# Interface mutations in a minibinder against a Thermoprotei Mrr domain protein

The target was the restriction endonuclease type IV Mrr domain-containing protein from Thermoprotei.

Target sequence: MVWTWTARKIAKLIRENGVLGKIASLYVASGHAVTLNVKVGEHRVDIVASKDNVKYAIKTHLTSNPVTPKEVEEIANASSKFNAKPTLLIYGSAKIPEETLSKAKELGVKLKRVRKITLTPH

Starting minibinder sequence: MFEEIFEALRGLGREAAELAIAYIYLGEEQFDTVEDLEEDEEDREMEREIREFIRRLFAAIRRILRR

Backbone model:
Amino acid sequence: MVWTWTARKIAKLIRENGVLGKIASLYVASGHAVTLNVKVGEHRVDIVASKDNVKYAIKTHLTSNPVTPKEVEEIANASSKFNAKPTLLIYGSAKIPEETLSKAKELGVKLKRVRKITLTPH
Amino acid sequence: MFEEIFEALRGLGREAAELAIAYIYLGEEQFDTVEDLEEDEEDREMEREIREFIRRLFAAIRRILRR
Repeated sequence: MVWTWTARKIAKLIRENGVLGKIASLYVASGHAVTLNVKVGEHRVDIVASKDNVKYAIKTHLTSNPVTPKEVEEIANASSKFNAKPTLLIYGSAKIPEETLSKAKELGVKLKRVRKITLTPH
Repeated sequence: MFEEIFEALRGLGREAAELAIAYIYLGEEQFDTVEDLEEDEEDREMEREIREFIRRLFAAIRRILRR
């Protein structure tokens, strides 16, 4: 039961790491190895996920404040230090101003949103 | 709700409880597309893999509960 170990890892991530662990567990469920709170030189990356020799550097936006271009620049800069693909992951409904969208396109930063869904409709 | 499911599965052992915890929390959160950005193939594949994992968890939980 190899995927049982995956489920155990996910349960632990969720119990021990709050929202960050919930976000990381989505990457684990899709086959990534994850590490939380990674220091890369002077930068900190919330989640590093790796699969098939591809690394993803993930910064999370957890507040209701609008997403800023600075956040996009920060994850782009951090990810370039170790050849990782940058993602800025927005948890919830924070607005993304046009200038932030433009900066993300300019720097090749993926913007993703995580939404809470109803667990059991029936 | 989580407590009720966890209580029901606790008597069946640690593996069942861990499966239930994973199922409940993964089912609560999914990636969504940003308003002005298109989903790419990586996103669709990731979502597909997450859904497949959730299906396997649910099937495993159902099998345990029928025993």

Binding was never measured, and all structures and outcomes described here are computational predictions.

## The binder's strand and the end of helix 2

The E28L/F31L mutant was predicted to be tolerated, scoring about level with the starting design, which was retained. On the binder's strand, F31 had lain against target L26, Y27, L89, K112 and V114, whereas leucine reached only the last two. At the end of helix 2, L28 kept the backbone hydrogen bond to target I117 and added contact with L119. Either leucine sufficed at position 31, or the two mutations offset each other.

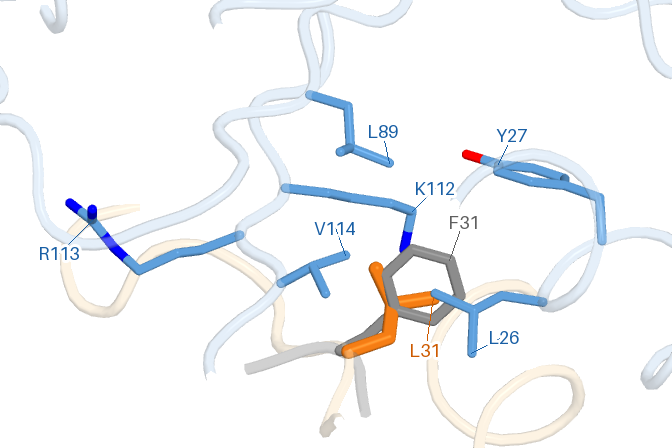
F31L, with the old side chain in gray, the new one in orange and target residues, including L26, Y27, K112 and V114, in blue. Throughout, dashed lines are the polar contacts of just the one model drawn; the text follows the consensus of the predictions, so the two can differ.

G27A/E28Y was superior by the score and became the best design so far. Y28 preserved the backbone bond to target I117 and also rested against K116. A27, like the glycine, only grazed the target, although alanine generally stabilizes a helix better. Either effect could have contributed.

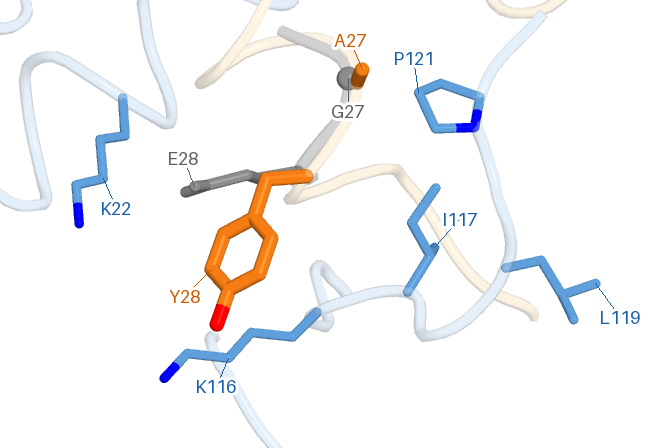
G27A and E28Y beside target K116, I117 and L119.

## The binder's loop and helix 3

Made on this new background, V34Y/M46Y was less likely to bind, by the model. In the loop, tyrosine exchanged the contacts of V34 with target L111 and K112 for one with R113. In helix 3, Y46 still met target Y27 and S30 but left H32 for L26 and K112. One or both rings may have been too bulky for sites that had held smaller side chains.

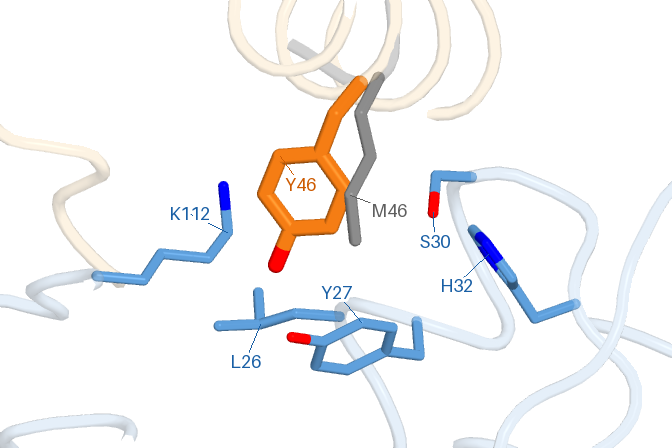
M46Y among target L26, Y27, S30, H32 and K112.

E35Y/M46W scored as inferior and was also set aside. Binder position 35 stayed at the margin of the interface, while W46 lost target H32, reached L26 and K112, and hydrogen-bonded to S30. The binder shifted as a whole, and its Y28 lost the backbone bond to target I117. This suggested that a large ring at 46 fitted only at a cost elsewhere.

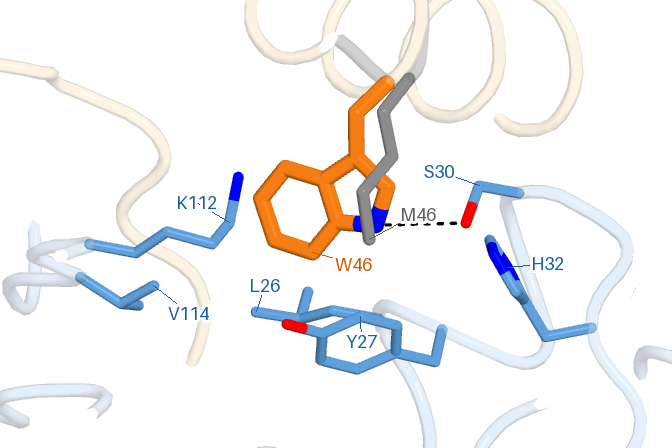
M46W with target L26, Y27, S30, H32 and K112.

The Y28Q/L37Y mutant was predicted to be advantageous, and both mutations were carried forward. In the loop, L37 had touched target L101 and L111; tyrosine instead lay against K110 and L111 and hydrogen-bonded to the L111 backbone. A ring bearing a hydroxyl plausibly suited this mixture of nonpolar surface and available backbone. Q28 gave up target K116 but kept the bond to I117, so an aromatic residue at 28 appeared dispensable.

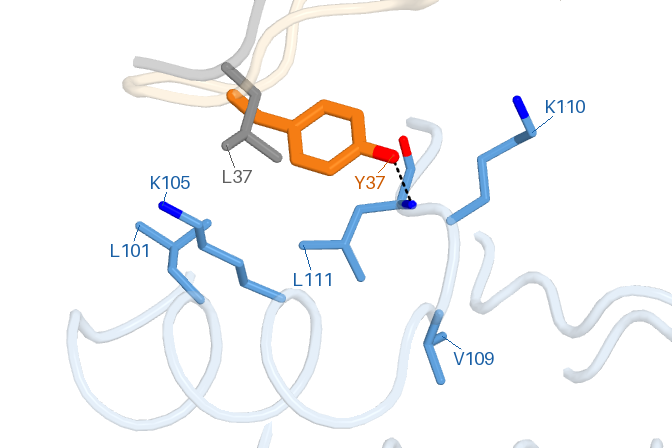
L37Y near target L101, K110 and L111.

## Helix 2 against the target's N-terminal helix

With E18N/L19I, the design was more likely to bind, by the model, and this mutant became the best design so far. N18 remained against target R8 and A11, trading the glutamate's salt bridge with R8 for a hydrogen bond to R15. I19 settled against target W3, which leucine had scarcely reached. The benefit could have come from the new polar bond, the closer hydrophobic fit or both.

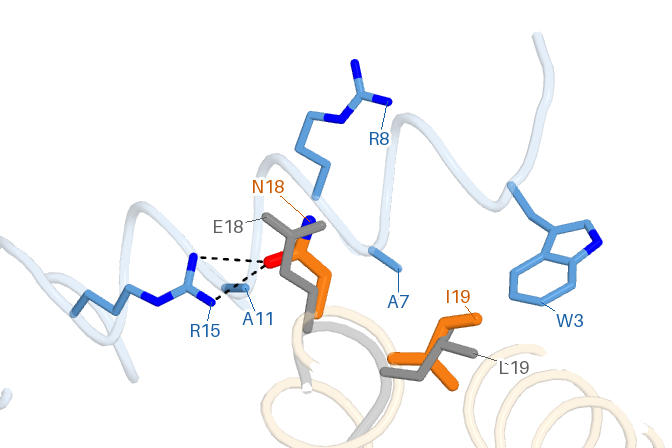
E18N and L19I facing target W3, R8, A11 and R15.

## The paired strands and their flanks

E29N/E35F was predicted to be severely damaging. On the binder's strand, N29 retained the hydrogen bond to target Y91 but lost the glutamate's packing against Y91, R115 and K116. F35 found no stable partner, where E35 had brushed target L101, and binder Y37 lost its hydrogen bond. Shortening and neutralizing a side chain beside two basic residues was a plausible cause, though the unpartnered phenylalanine may have contributed.

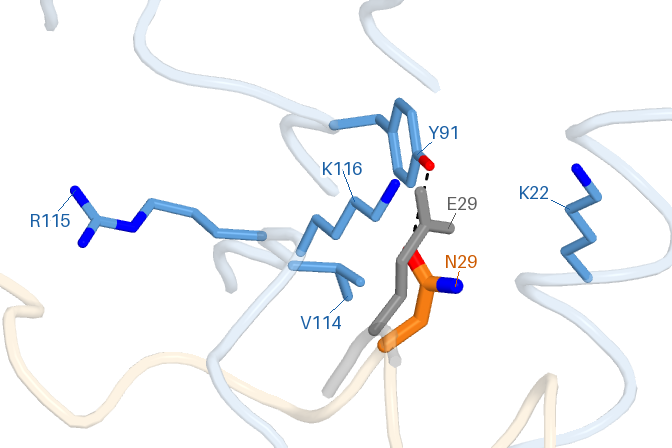
E29N beside target Y91, R115 and K116.

By the score, Y25L/D36Q was inferior to the best design so far. In helix 2, leucine touched target I14 and K22 as tyrosine had, but the neighbouring binder L26 lost contact with target S25. In the loop, Q36 engaged target L101 more closely than aspartate had. The smaller residue at 25 may have filled its site less well, although its effect was not isolated.

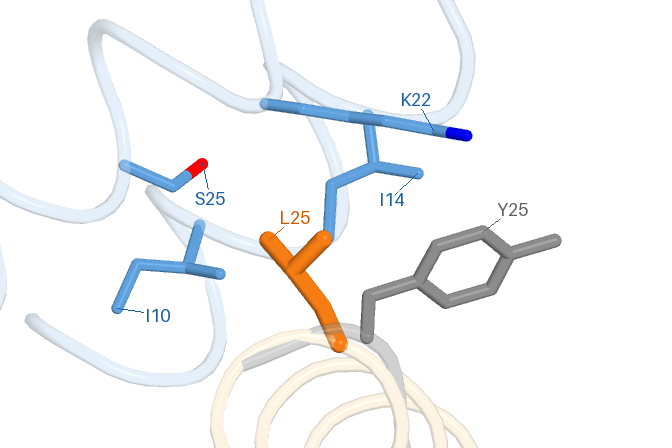
Y25L with target I10, I14, K22 and S25.

The same loop mutation recurred in D32N/D36Q, which the model rated far less likely to bind. Q36 again met target L101. Just past the binder's strand, N32 kept the backbone bond to target R113, but the salt bridge with R115 gave way to simple contact. Because asparagine is nearly the same shape as aspartate, the lost charge was a likely explanation, with a cost from Q36 still possible.

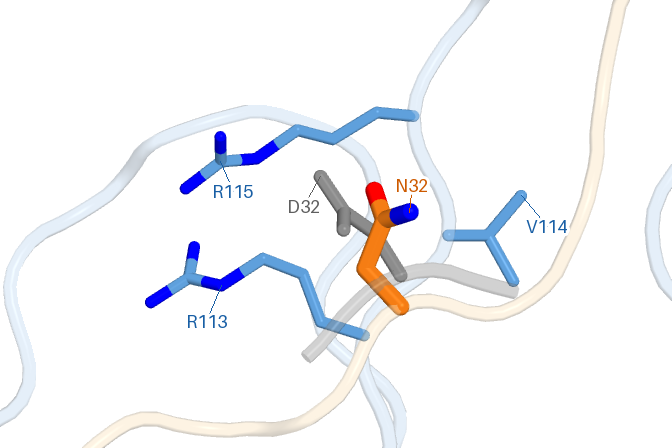
D32N alongside target R113, V114 and R115.

Q28R/E35G was predicted to be damaging. R28 maintained the backbone bond to target I117, and G35 lost only a marginal contact with L101. Elsewhere, binder F31 parted from target Y27, and binder Y37 lost its hydrogen bond. Glycine may have loosened the loop, or arginine may have been unfavourable beside the target's basic strand.

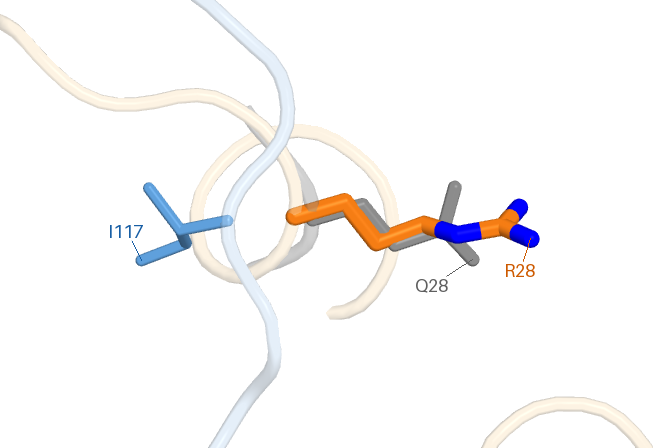
Q28R next to target I117.

For A17W/Q30E, the score was again inferior. In helix 2, A17 had skimmed target R15; tryptophan made no lasting contact, and the adjacent binder N18 lost its bond to that arginine. E30 reproduced the glutamine's backbone bond to target R115 and its contact with I117. A disturbance of helix 2 was one possible reading, since binder I21 also lost target I14.

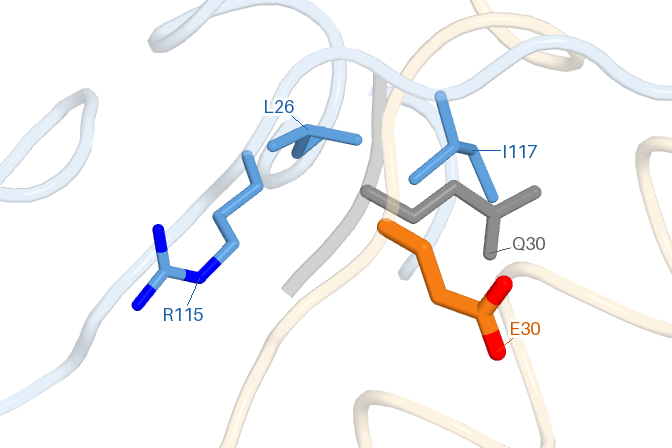
Q30E with target L26, R115 and I117.

E29R/Y37L left the design less likely to bind, by the model. R29 abandoned target Y91, R115 and K116 for L26, as might follow from placing a positive charge near a basic strand. Restoring leucine at 37 removed the hydrogen bond to target L111 and the contact with K110, while adding I96 and R113. Both mutations thus removed a polar anchor, and their costs could not be separated.

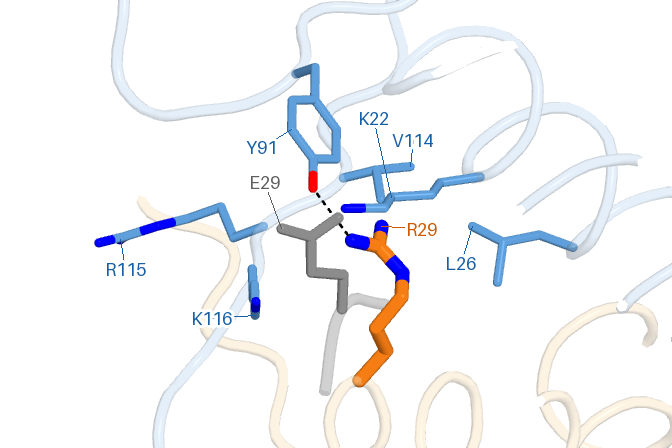
E29R among target L26, Y91, R115 and K116.

Y25W/Q30L was far inferior by the score. W25 still lay against target I14 and K22, and L30 kept both the backbone bond to target R115 and the contact with I117. These unchanged contacts did not explain the decline.

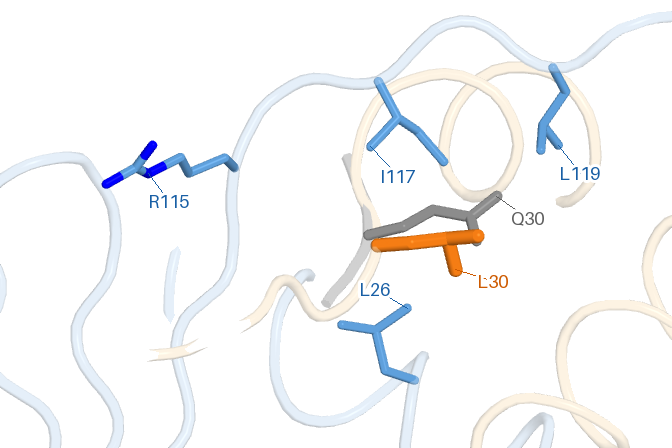
Q30L near target R115, I117 and L119.

## Hydrophobic contacts of helix 3 and the strand

M46D/F53L was predicted to be tolerated, with too little change to displace the best design so far. D46 kept target S30 and lost Y27 and H32, but formed a salt bridge with K51. Further along helix 3, L53 held target W3 and A29 while giving up the phenylalanine's contacts with T6, A7 and I10. The new charge pair may have compensated for the reduced packing.

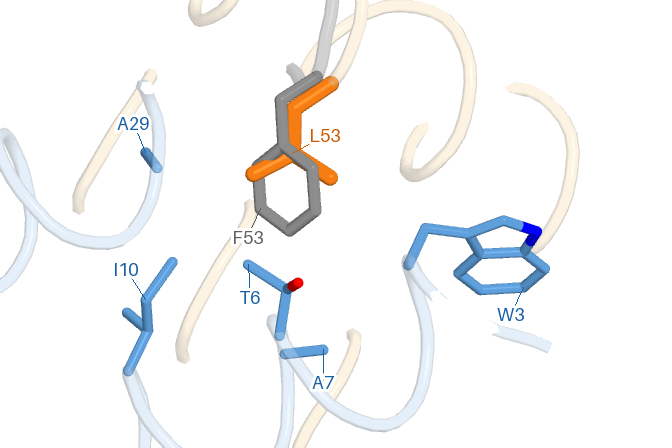
F53L against target W3, T6, A7, I10 and A29.

The F2R/F31A mutant was much less likely to bind, according to the model. In helix 1, arginine lost the contact that F2 had made with target L119. On the strand, alanine hardly reached the target, whereas F31 had spanned target L26, Y27, K112 and V114. Removing hydrophobic contact at two sites probably accounted for the result, in unknown proportions.

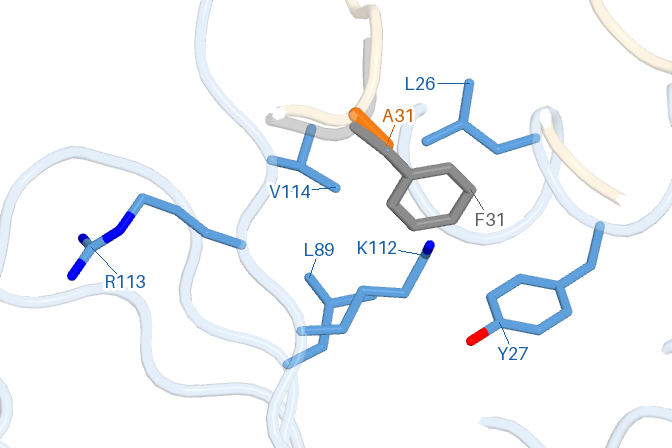
F31A with target L26, Y27, K112 and V114.

Q28G/F31Y was predicted to be strongly damaging. G28 lost the backbone bond to target I117, perhaps because glycine frayed the end of helix 2. Y31 kept target L26, K112 and V114 but lost Y27, and binder Y37, M46 and I50 each lost an interaction as well. The added hydroxyl may have fitted poorly in a largely nonpolar site, but the glycine could equally have been responsible.

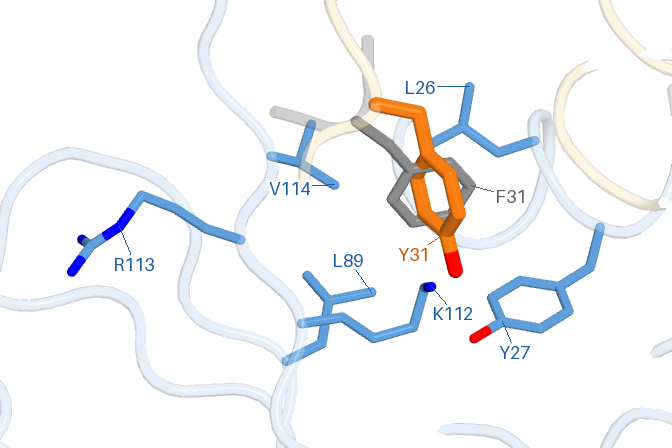
F31Y among target L26, Y27, K112 and V114.

## The interface as a whole

The best design overall combined E18N/L19I/G27A/E28Q/L37Y. It was far superior to the starting design by the score, and its interface was predicted with confidence.

Final minibinder sequence: MFEEIFEALRGLGREAANIAIAYIYLAQEQFDTVEDYEEDEEDREMEREIREFIRRLFAAIRRILRR

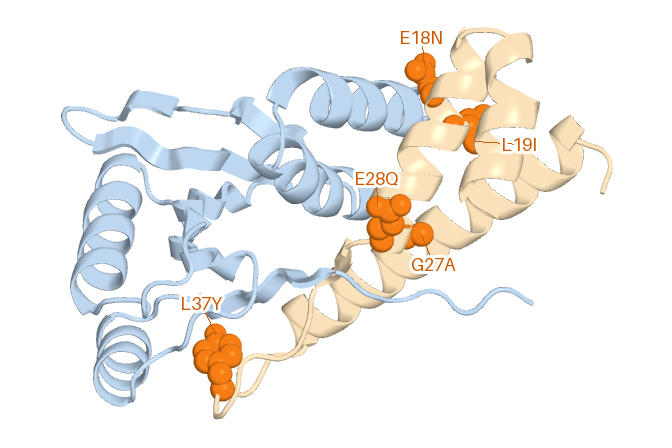
The final complex, with the target in pale blue, the binder in pale orange and side chains that differ from the start as orange spheres.

The predictions favoured a binder whose backbone at positions 28, 30 and 32 paired with target I117, R115 and R113, supported by acidic side chains at 29 and 32. Binder D40, E42, D43 and E49, never mutated, formed further salt bridges with target lysines. Hydrophobic contact came from phenylalanine at 31, where leucine appeared acceptable, and from binder F2, Y25, L26, I50 and F53. The preferred combinations also included tyrosine at 37 to reach the target's L111 backbone, asparagine at 18 near target R15, isoleucine at 19 against target W3, and alanine at 27.

Because the mutations came in pairs, preferences at single positions remained inferences. Within that limit, the predictions argued against removing the negative charge at binder position 29 or 32, placing large aromatics at 46, using alanine or tyrosine at 31, introducing glycine at 28 or 35, and replacing Y25 or Q30.